Substitutions in a minibinder against small ribosomal subunit protein eS12

The target is small ribosomal subunit protein eS12.

Target sequence: MAEEGIAAGGVMDVNTALQEVLKTALIHDGLARGIREAAKALDKRQAHLCVLASNCDEPMYVKLVEALLAEHQINLIKVDDNKKLGEWVGLCKIDREGKPRKVVGCSCVVVKDYGKESQAKDVIEEYFKCKK

Starting binder sequence: DDESEELKRDIKDILIREIKRLKRRAKNGDEETRKTLRTLMKIVKEFAKDFGDDPELEEVLFNN

All structures and changes in binding described here are computational predictions, not experimental observations.

1. The first candidate makes L7M/R25K/A48L in the starting binder. L7, in helix 1, lies against target R36 and Y61, while R25 in the same helix and A48 in helix 2 have no lasting contact with the target. Predicted binding is stronger than that of the starting binder, and the candidate becomes the working design. M7 keeps the leucine's partners and also reaches target I35, K25 forms a salt bridge with target E71, and L48 stays out of contact. Either the flexible methionine or the new charge pair could explain the gain, but their effects are not separated.

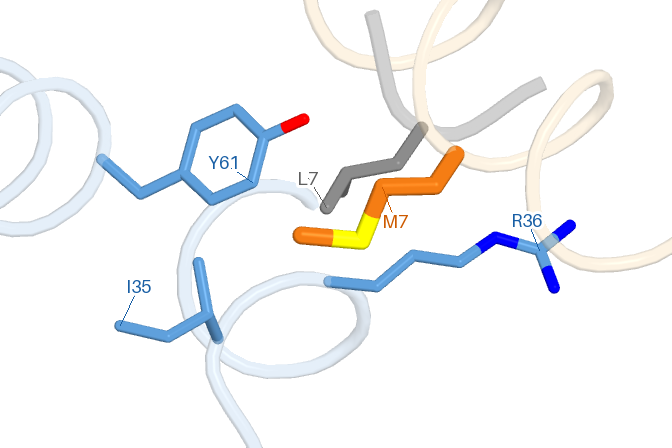
L7M beside target I35, R36 and Y61, with the old side chain in gray, the new one in orange and target residues in blue. Throughout, dashed lines are the polar contacts of just the one model drawn; the text follows the consensus of the predictions, so the two can differ.

2. I14N/E46V alters both helices. Binder I14 rests against target A39, K40 and D43, and binder E46 touches target M60 while pairing with K63. In the prediction, this candidate falls far short of the working design and is set aside. It cannot be placed reliably on the target, so its contacts are unknown. A polar amide may suit the isoleucine's site poorly, and valine cannot keep a salt bridge; either change could be responsible.

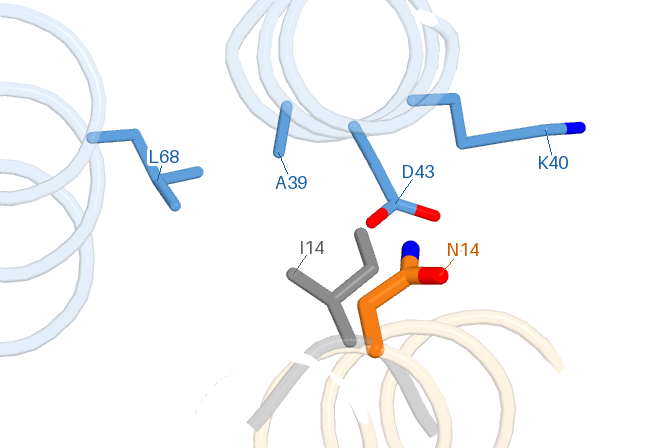
I14N, with the variant laid onto the earlier design's pose, beside target A39, K40, D43 and L68.

3. E18Y/F47Y puts a tyrosine in each helix. Binder E18 pairs with target R45 and touches L68, but also sits near the like charge of target D43; binder F47 leans on target M60. Put simply, the pair is predicted to make the binder hold far less tightly, and it is not kept. No dependable bound arrangement emerges. Extra bulk at position 18 or a hydroxyl in a nonpolar contact at 47 might be the cause.

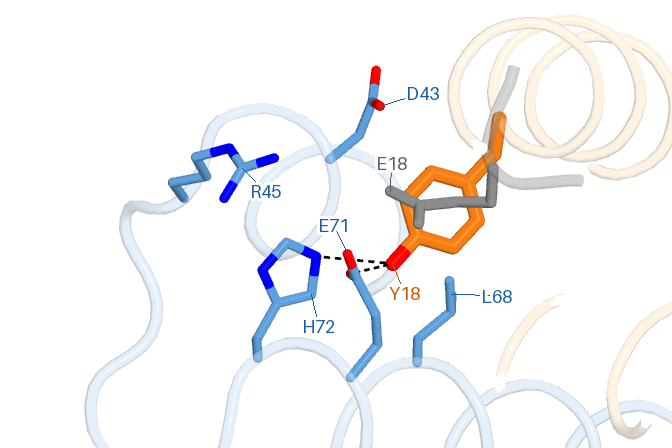
E18Y with target D43, R45, L68, E71 and H72.

4. E18Q replaces the same glutamate, near target D43, R45 and L68, with its neutral amide. Computed binding is stronger than that of the working design, and the substitution is carried forward. Q18 gives up the salt bridge to R45, keeps the L68 contact and hydrogen-bonds to D43. Binder R17, T36 and T39 also gain packing against target D43, E71 and A67, respectively. The likely benefit is that a repulsion becomes a hydrogen bond with almost no change in side-chain size.

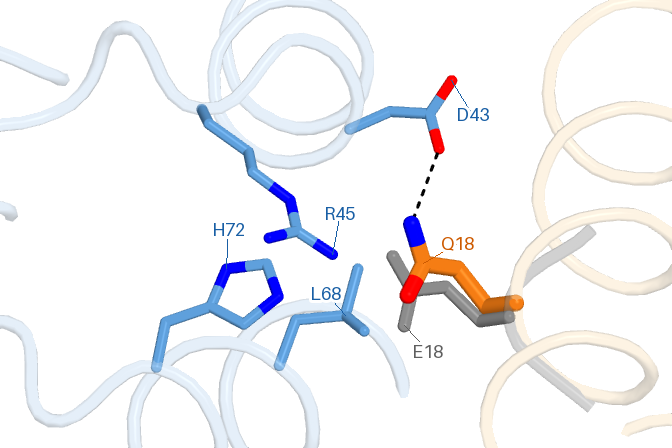
E18Q with target D43, R45, L68 and H72.

5. D10Y removes a helix 1 carboxylate that forms salt bridges with target R36 and K40. As modelled, the candidate underperforms the working design by a wide margin, so D10 stays. The tyrosine lies against R36 but replaces neither bridge, and packing is lost between binder I14 and target K40 and between binder R17 and target D43. This basic patch appears to reward a compact negative side chain much more than an aromatic surface.

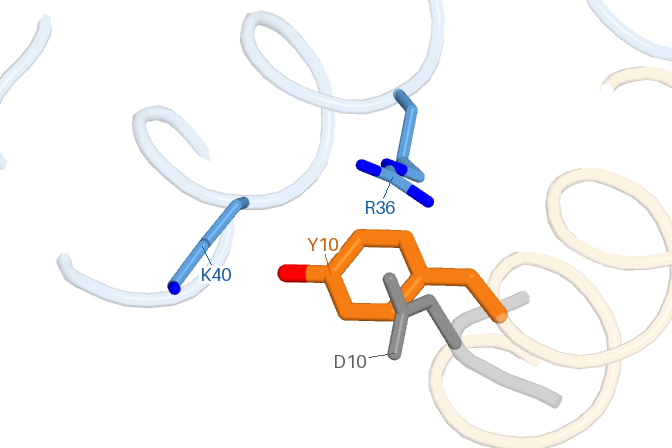
D10Y with target R36 and K40.

6. D10W/I11M changes that aspartate together with its neighbor I11, which contacts target Y61 and L64. The binder is expected to grip the target much more loosely, and both substitutions are dropped. W10 only grazes target K40, whereas M11 keeps the isoleucine's partners and adds target M60. Loss of the salt bridges is the likeliest cause, given the result for D10Y, although a cost from M11 cannot be excluded.

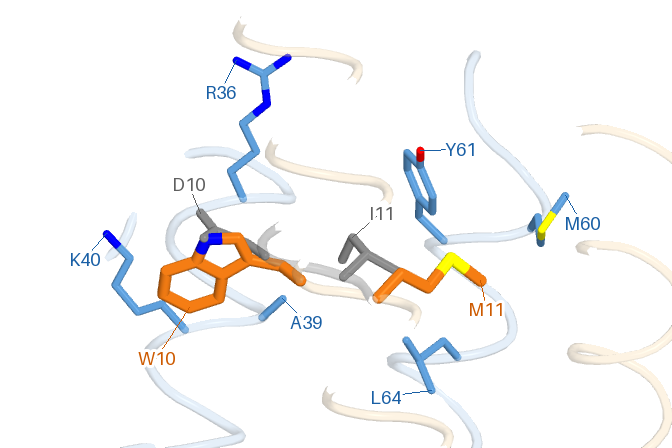
D10W and I11M with target R36, A39, K40, M60, Y61 and L64.

7. I14V/L40V/D50V introduces three valines. Binder I14 contacts target A39, K40 and D43; in helix 2, L40 brushes target L64 and A67, and D50 brushes target M60. This candidate's predicted binding is weaker than that of the working design, which stands. V14 no longer reaches K40, V40 keeps only a faint contact with A67, and V50 has no steady partner. Shortening the nonpolar side chains probably loosens the fit, despite some new contacts elsewhere.

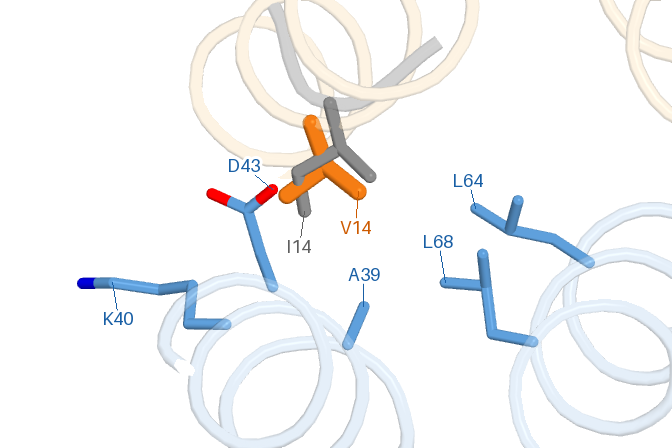
I14V with target A39, K40, D43, L64 and L68.

8. R17F replaces a helix 1 arginine that lies against target D43 and forms a salt bridge with it. The candidate outperforms the working design in the computation and takes its place. F17 makes only glancing contact with D43. Elsewhere, binder M7 trades target I35 for C56 and binder D10 settles against target I35 and R36, while the salt bridges from binder E6 to target R36 and from D10 to target K40 disappear. These contacts do not readily explain the gain, though a small repositioning of the helix may contribute.

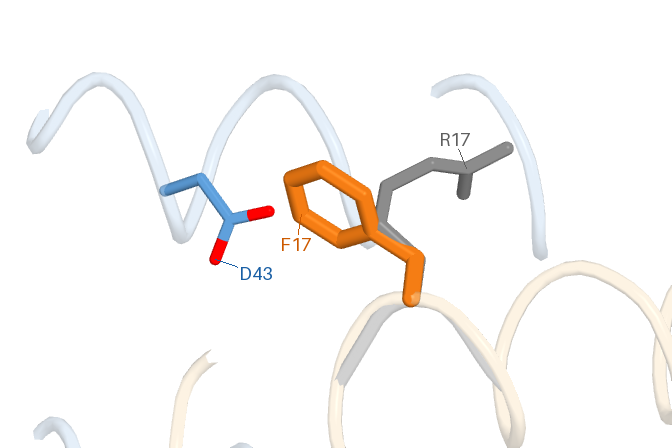
R17F beside target D43, with the old binder laid onto the new pose.

9. D13W exchanges a helix 1 aspartate, paired with target R36, for a large aromatic residue. In short, the binder is predicted to stick less tightly, and D13 is retained. W13 rests on R36, and binder L40 gains contact with target L64. As at position 10, a ring against this arginine seems a poor substitute for an opposite charge.

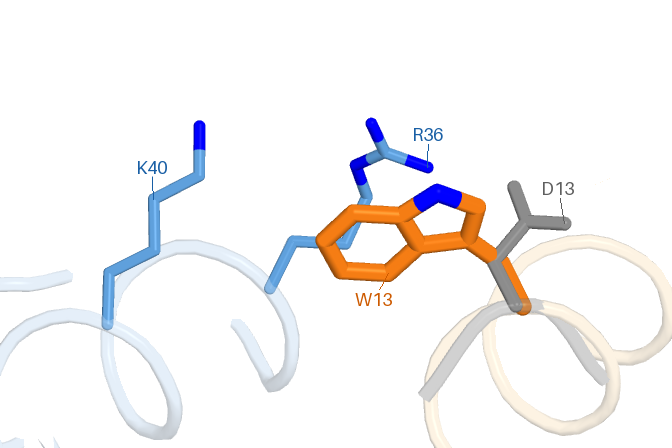
D13W with target R36 and K40.

10. I11D/Q18Y changes two helix 1 residues. I11 sits against target Y61, and Q18 hydrogen-bonds to target D43 while touching L68. Modelled binding is far weaker than that of the working design, and the candidate is discarded. Its position on the target is too uncertain for contacts to be read. Burying a carboxylate in a nonpolar contact is generally costly, and tyrosine may not fit where glutamine does. Both candidates with Y18 fare badly, but each carries another substitution.

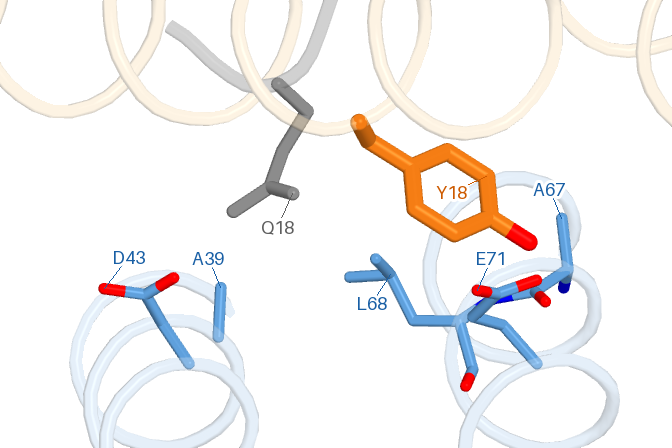
Q18Y with target A39, D43, A67, L68 and E71.

11. In F17I/Q18L/D53Y, the residues replaced are F17, which skims target D43, Q18, which engages target D43 and L68, and the loop residue D53, which has no regular partner. The prediction puts this candidate far behind the working design, and it is not adopted. L18 preserves the L68 contact but cannot hydrogen-bond through its side chain, and neither I17 nor Y53 steadily touches the target. The missing bond to D43 is a plausible cause, although losing the ring at 17 may also matter.

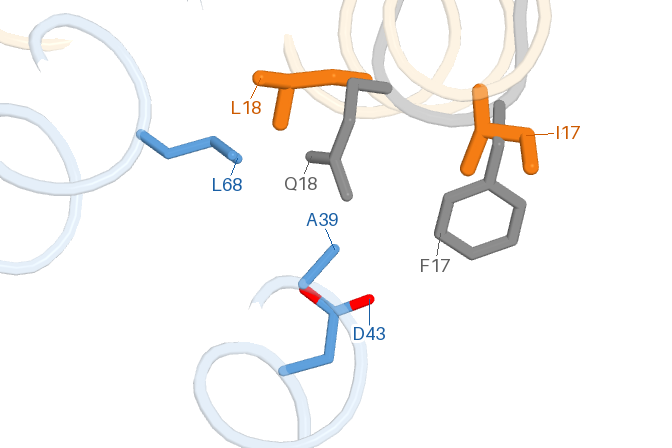
F17I and Q18L with target A39, D43 and L68.

12. F47L shrinks the helix 2 side chain that lies on target M60. The substitution is expected to loosen the binder's hold, so F47 remains. L47 still meets M60, but binder D50 and F51 both lose contact with it. The phenyl ring may therefore help to seat this whole end of the helix around the methionine.

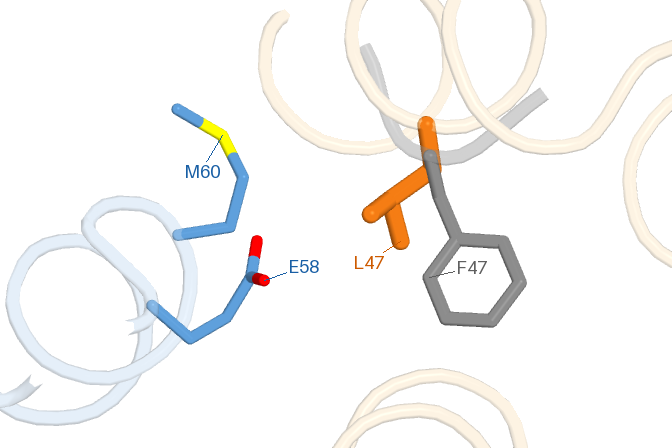
F47L with target E58 and M60.

13. S4Y/E32L alters a residue near the start of each helix, neither in sustained contact with the target. Predicted binding is stronger than that of the working design, and both substitutions are carried forward. Y4 hydrogen-bonds to target E58 and L32 lies against target E71; binder L40 also gains target L64, while M7 leaves target C56. The interface appears to extend at both ends, and removing a negative charge near E71 may help, but neither substitution can be credited alone.

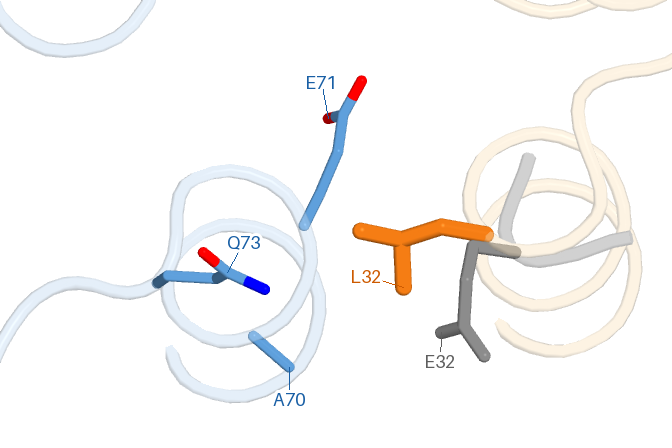
E32L with target A70, E71 and Q73.

14. I14W/F17K/F47I involves both helices. Binder I14 now nestles among target I35, R36, A39 and L64, F17 lightly touches target D43, and F47 covers target M60. The candidate is computed to underperform the working design severely and is left behind. W14 contacts target A39, L64 and L68 but not I35 or R36, K17 pairs with D43, and I47 loses M60. The salt bridge from binder D13 to target R36 also breaks. The indole may displace helix 1 while the smaller residue at 47 weakens the seating of helix 2.

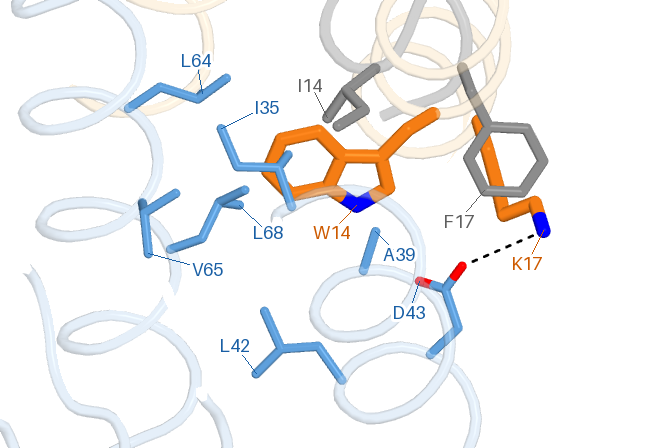
I14W and F17K with target I35, A39, L42, D43, L64, V65 and L68.

15. Q18R/L22H replaces the glutamine that engages target D43 and L68, along with a helix 1 leucine that just reaches target E71. Put simply, the binder is predicted to attach less firmly, and the working design is unchanged. R18 forms a salt bridge with D43, hydrogen-bonds to the backbone of target A39 and keeps L68, while H22 hydrogen-bonds to E71. However, binder I14, L15 and R21 lose their respective contacts with target A39, L64 and E71. The new polar interactions probably do not repay the disturbance to existing ones.

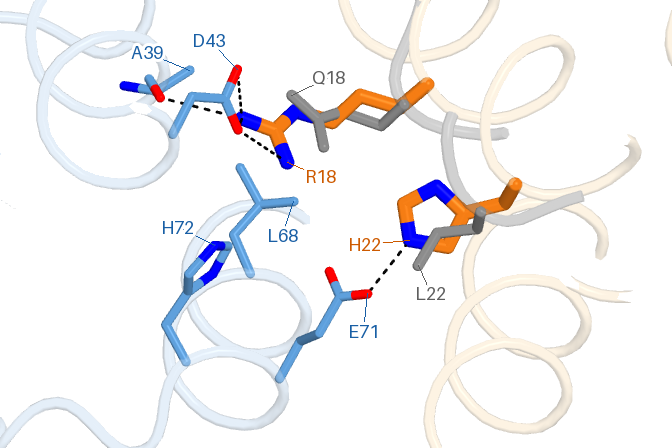
Q18R and L22H with target A39, D43, L68, E71 and H72.

16. F47S puts a small polar residue in place of the ring on target M60. Computed binding is weaker than that of the working design, which keeps its phenylalanine. S47 still touches M60, but binder D50 loses both that contact and its proximity to target E58. As with leucine, merely reaching the methionine seems insufficient without the broad aromatic face.

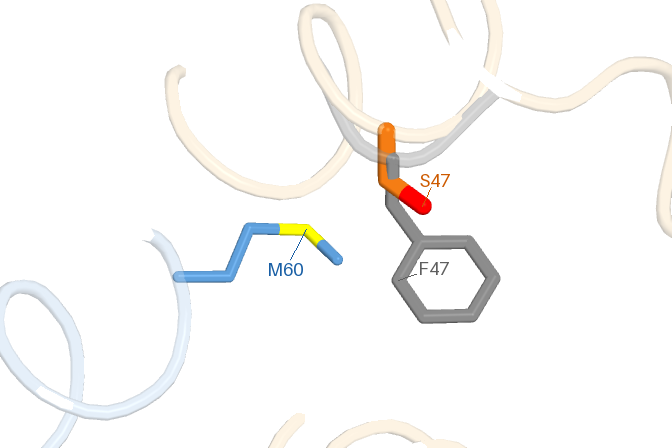
F47S with target M60.

17. I14Y changes only the isoleucine lodged among target I35, R36, A39 and L64. In the model, the candidate performs far worse than the working design and is rejected. Like tryptophan, Y14 keeps A39 and L64 but exchanges I35 and R36 for target L68. Binder D13 loses its salt bridge to R36, and binder Y4 its hydrogen bond to target E58. A large ring here apparently does not fit without disturbing contacts along helix 1.

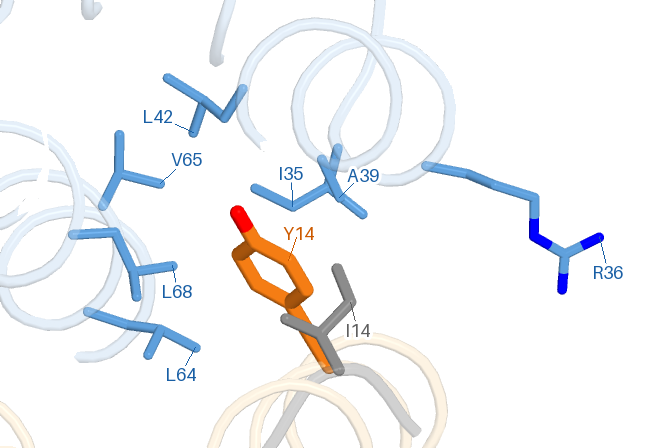
I14Y with target I35, R36, A39, L42, L64, V65 and L68.

18. D2N/T33I/D50V replaces binder D2 and T33, which have no stable target contacts, and D50, which touches target M60 near the like charge of target E58. The binder is predicted to stick about as tightly as before, and the substitutions are not taken up. N2 remains out of contact, V50 keeps M60 without the repulsion, and I33 meets target E71, but binder K25 loses its salt bridge to E71. Gains and losses may cancel, or each may be small.

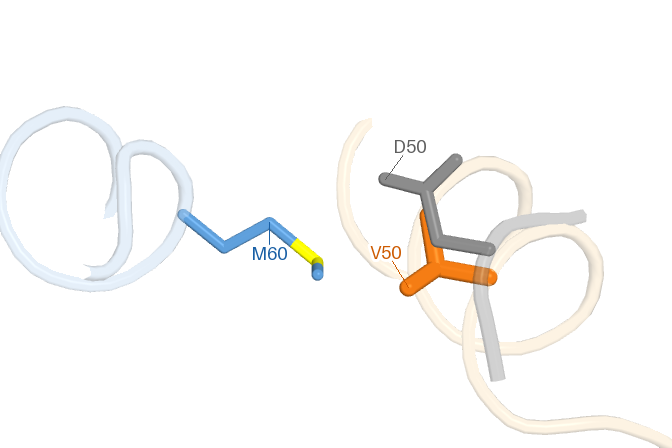
D50V with target M60.

The best design overall is candidate 13, which carries S4Y/L7M/R17F/E18Q/R25K/E32L/A48L. It is predicted to bind far better than the starting binder, and its interface is modelled with confidence.

Final binder sequence: DDEYEEMKRDIKDILIFQIKRLKRKAKNGDELTRKTLRTLMKIVKEFLKDFGDDPELEEVLFNN

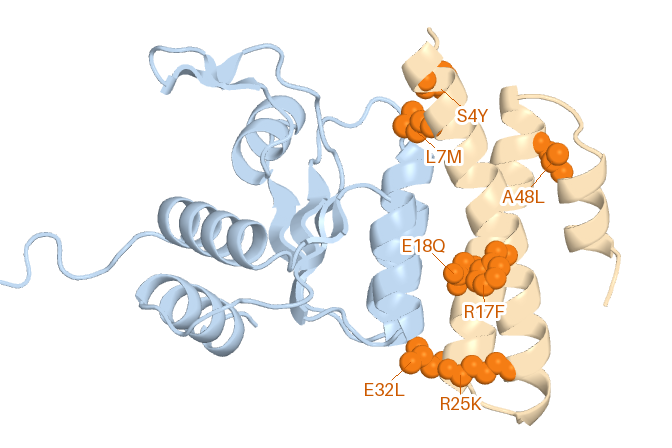
The final complex, with the target in pale blue, the binder in pale orange and the side chains that differ from the start as orange spheres.

The predictions favor a binder that lays closely fitting nonpolar side chains across target I35, A39, M60, Y61 and L64. Helix 1 supplies M7, I11, I14 and L15, with isoleucine preferred at 14: tyrosine alone is very costly there, and candidates containing asparagine, valine or tryptophan also lose ground. Helix 2 supplies L40, I43, F47 and F51, and phenylalanine at 47 serves better than leucine or serine.

Around this core, the predictions favor acidic residues at binder positions 10 and 13 facing target R36, and a neutral hydrogen-bonding glutamine at 18 facing target D43. Binder R21 and K25 meet the acidic patch of target D43 and E71, and binder E46 pairs with target K63. At the margins, Y4 and L32 are favored as a pair, and phenylalanine is preferred to arginine at 17 for reasons the contacts leave unclear. The changes to avoid, on these predictions, are aromatic replacements for the acids at 10 and 13, large rings at 14, a negative charge at 18 and a smaller residue at 47. Bulky residues at 18 and a charge at 11 are also suspect, though they appear only alongside other substitutions.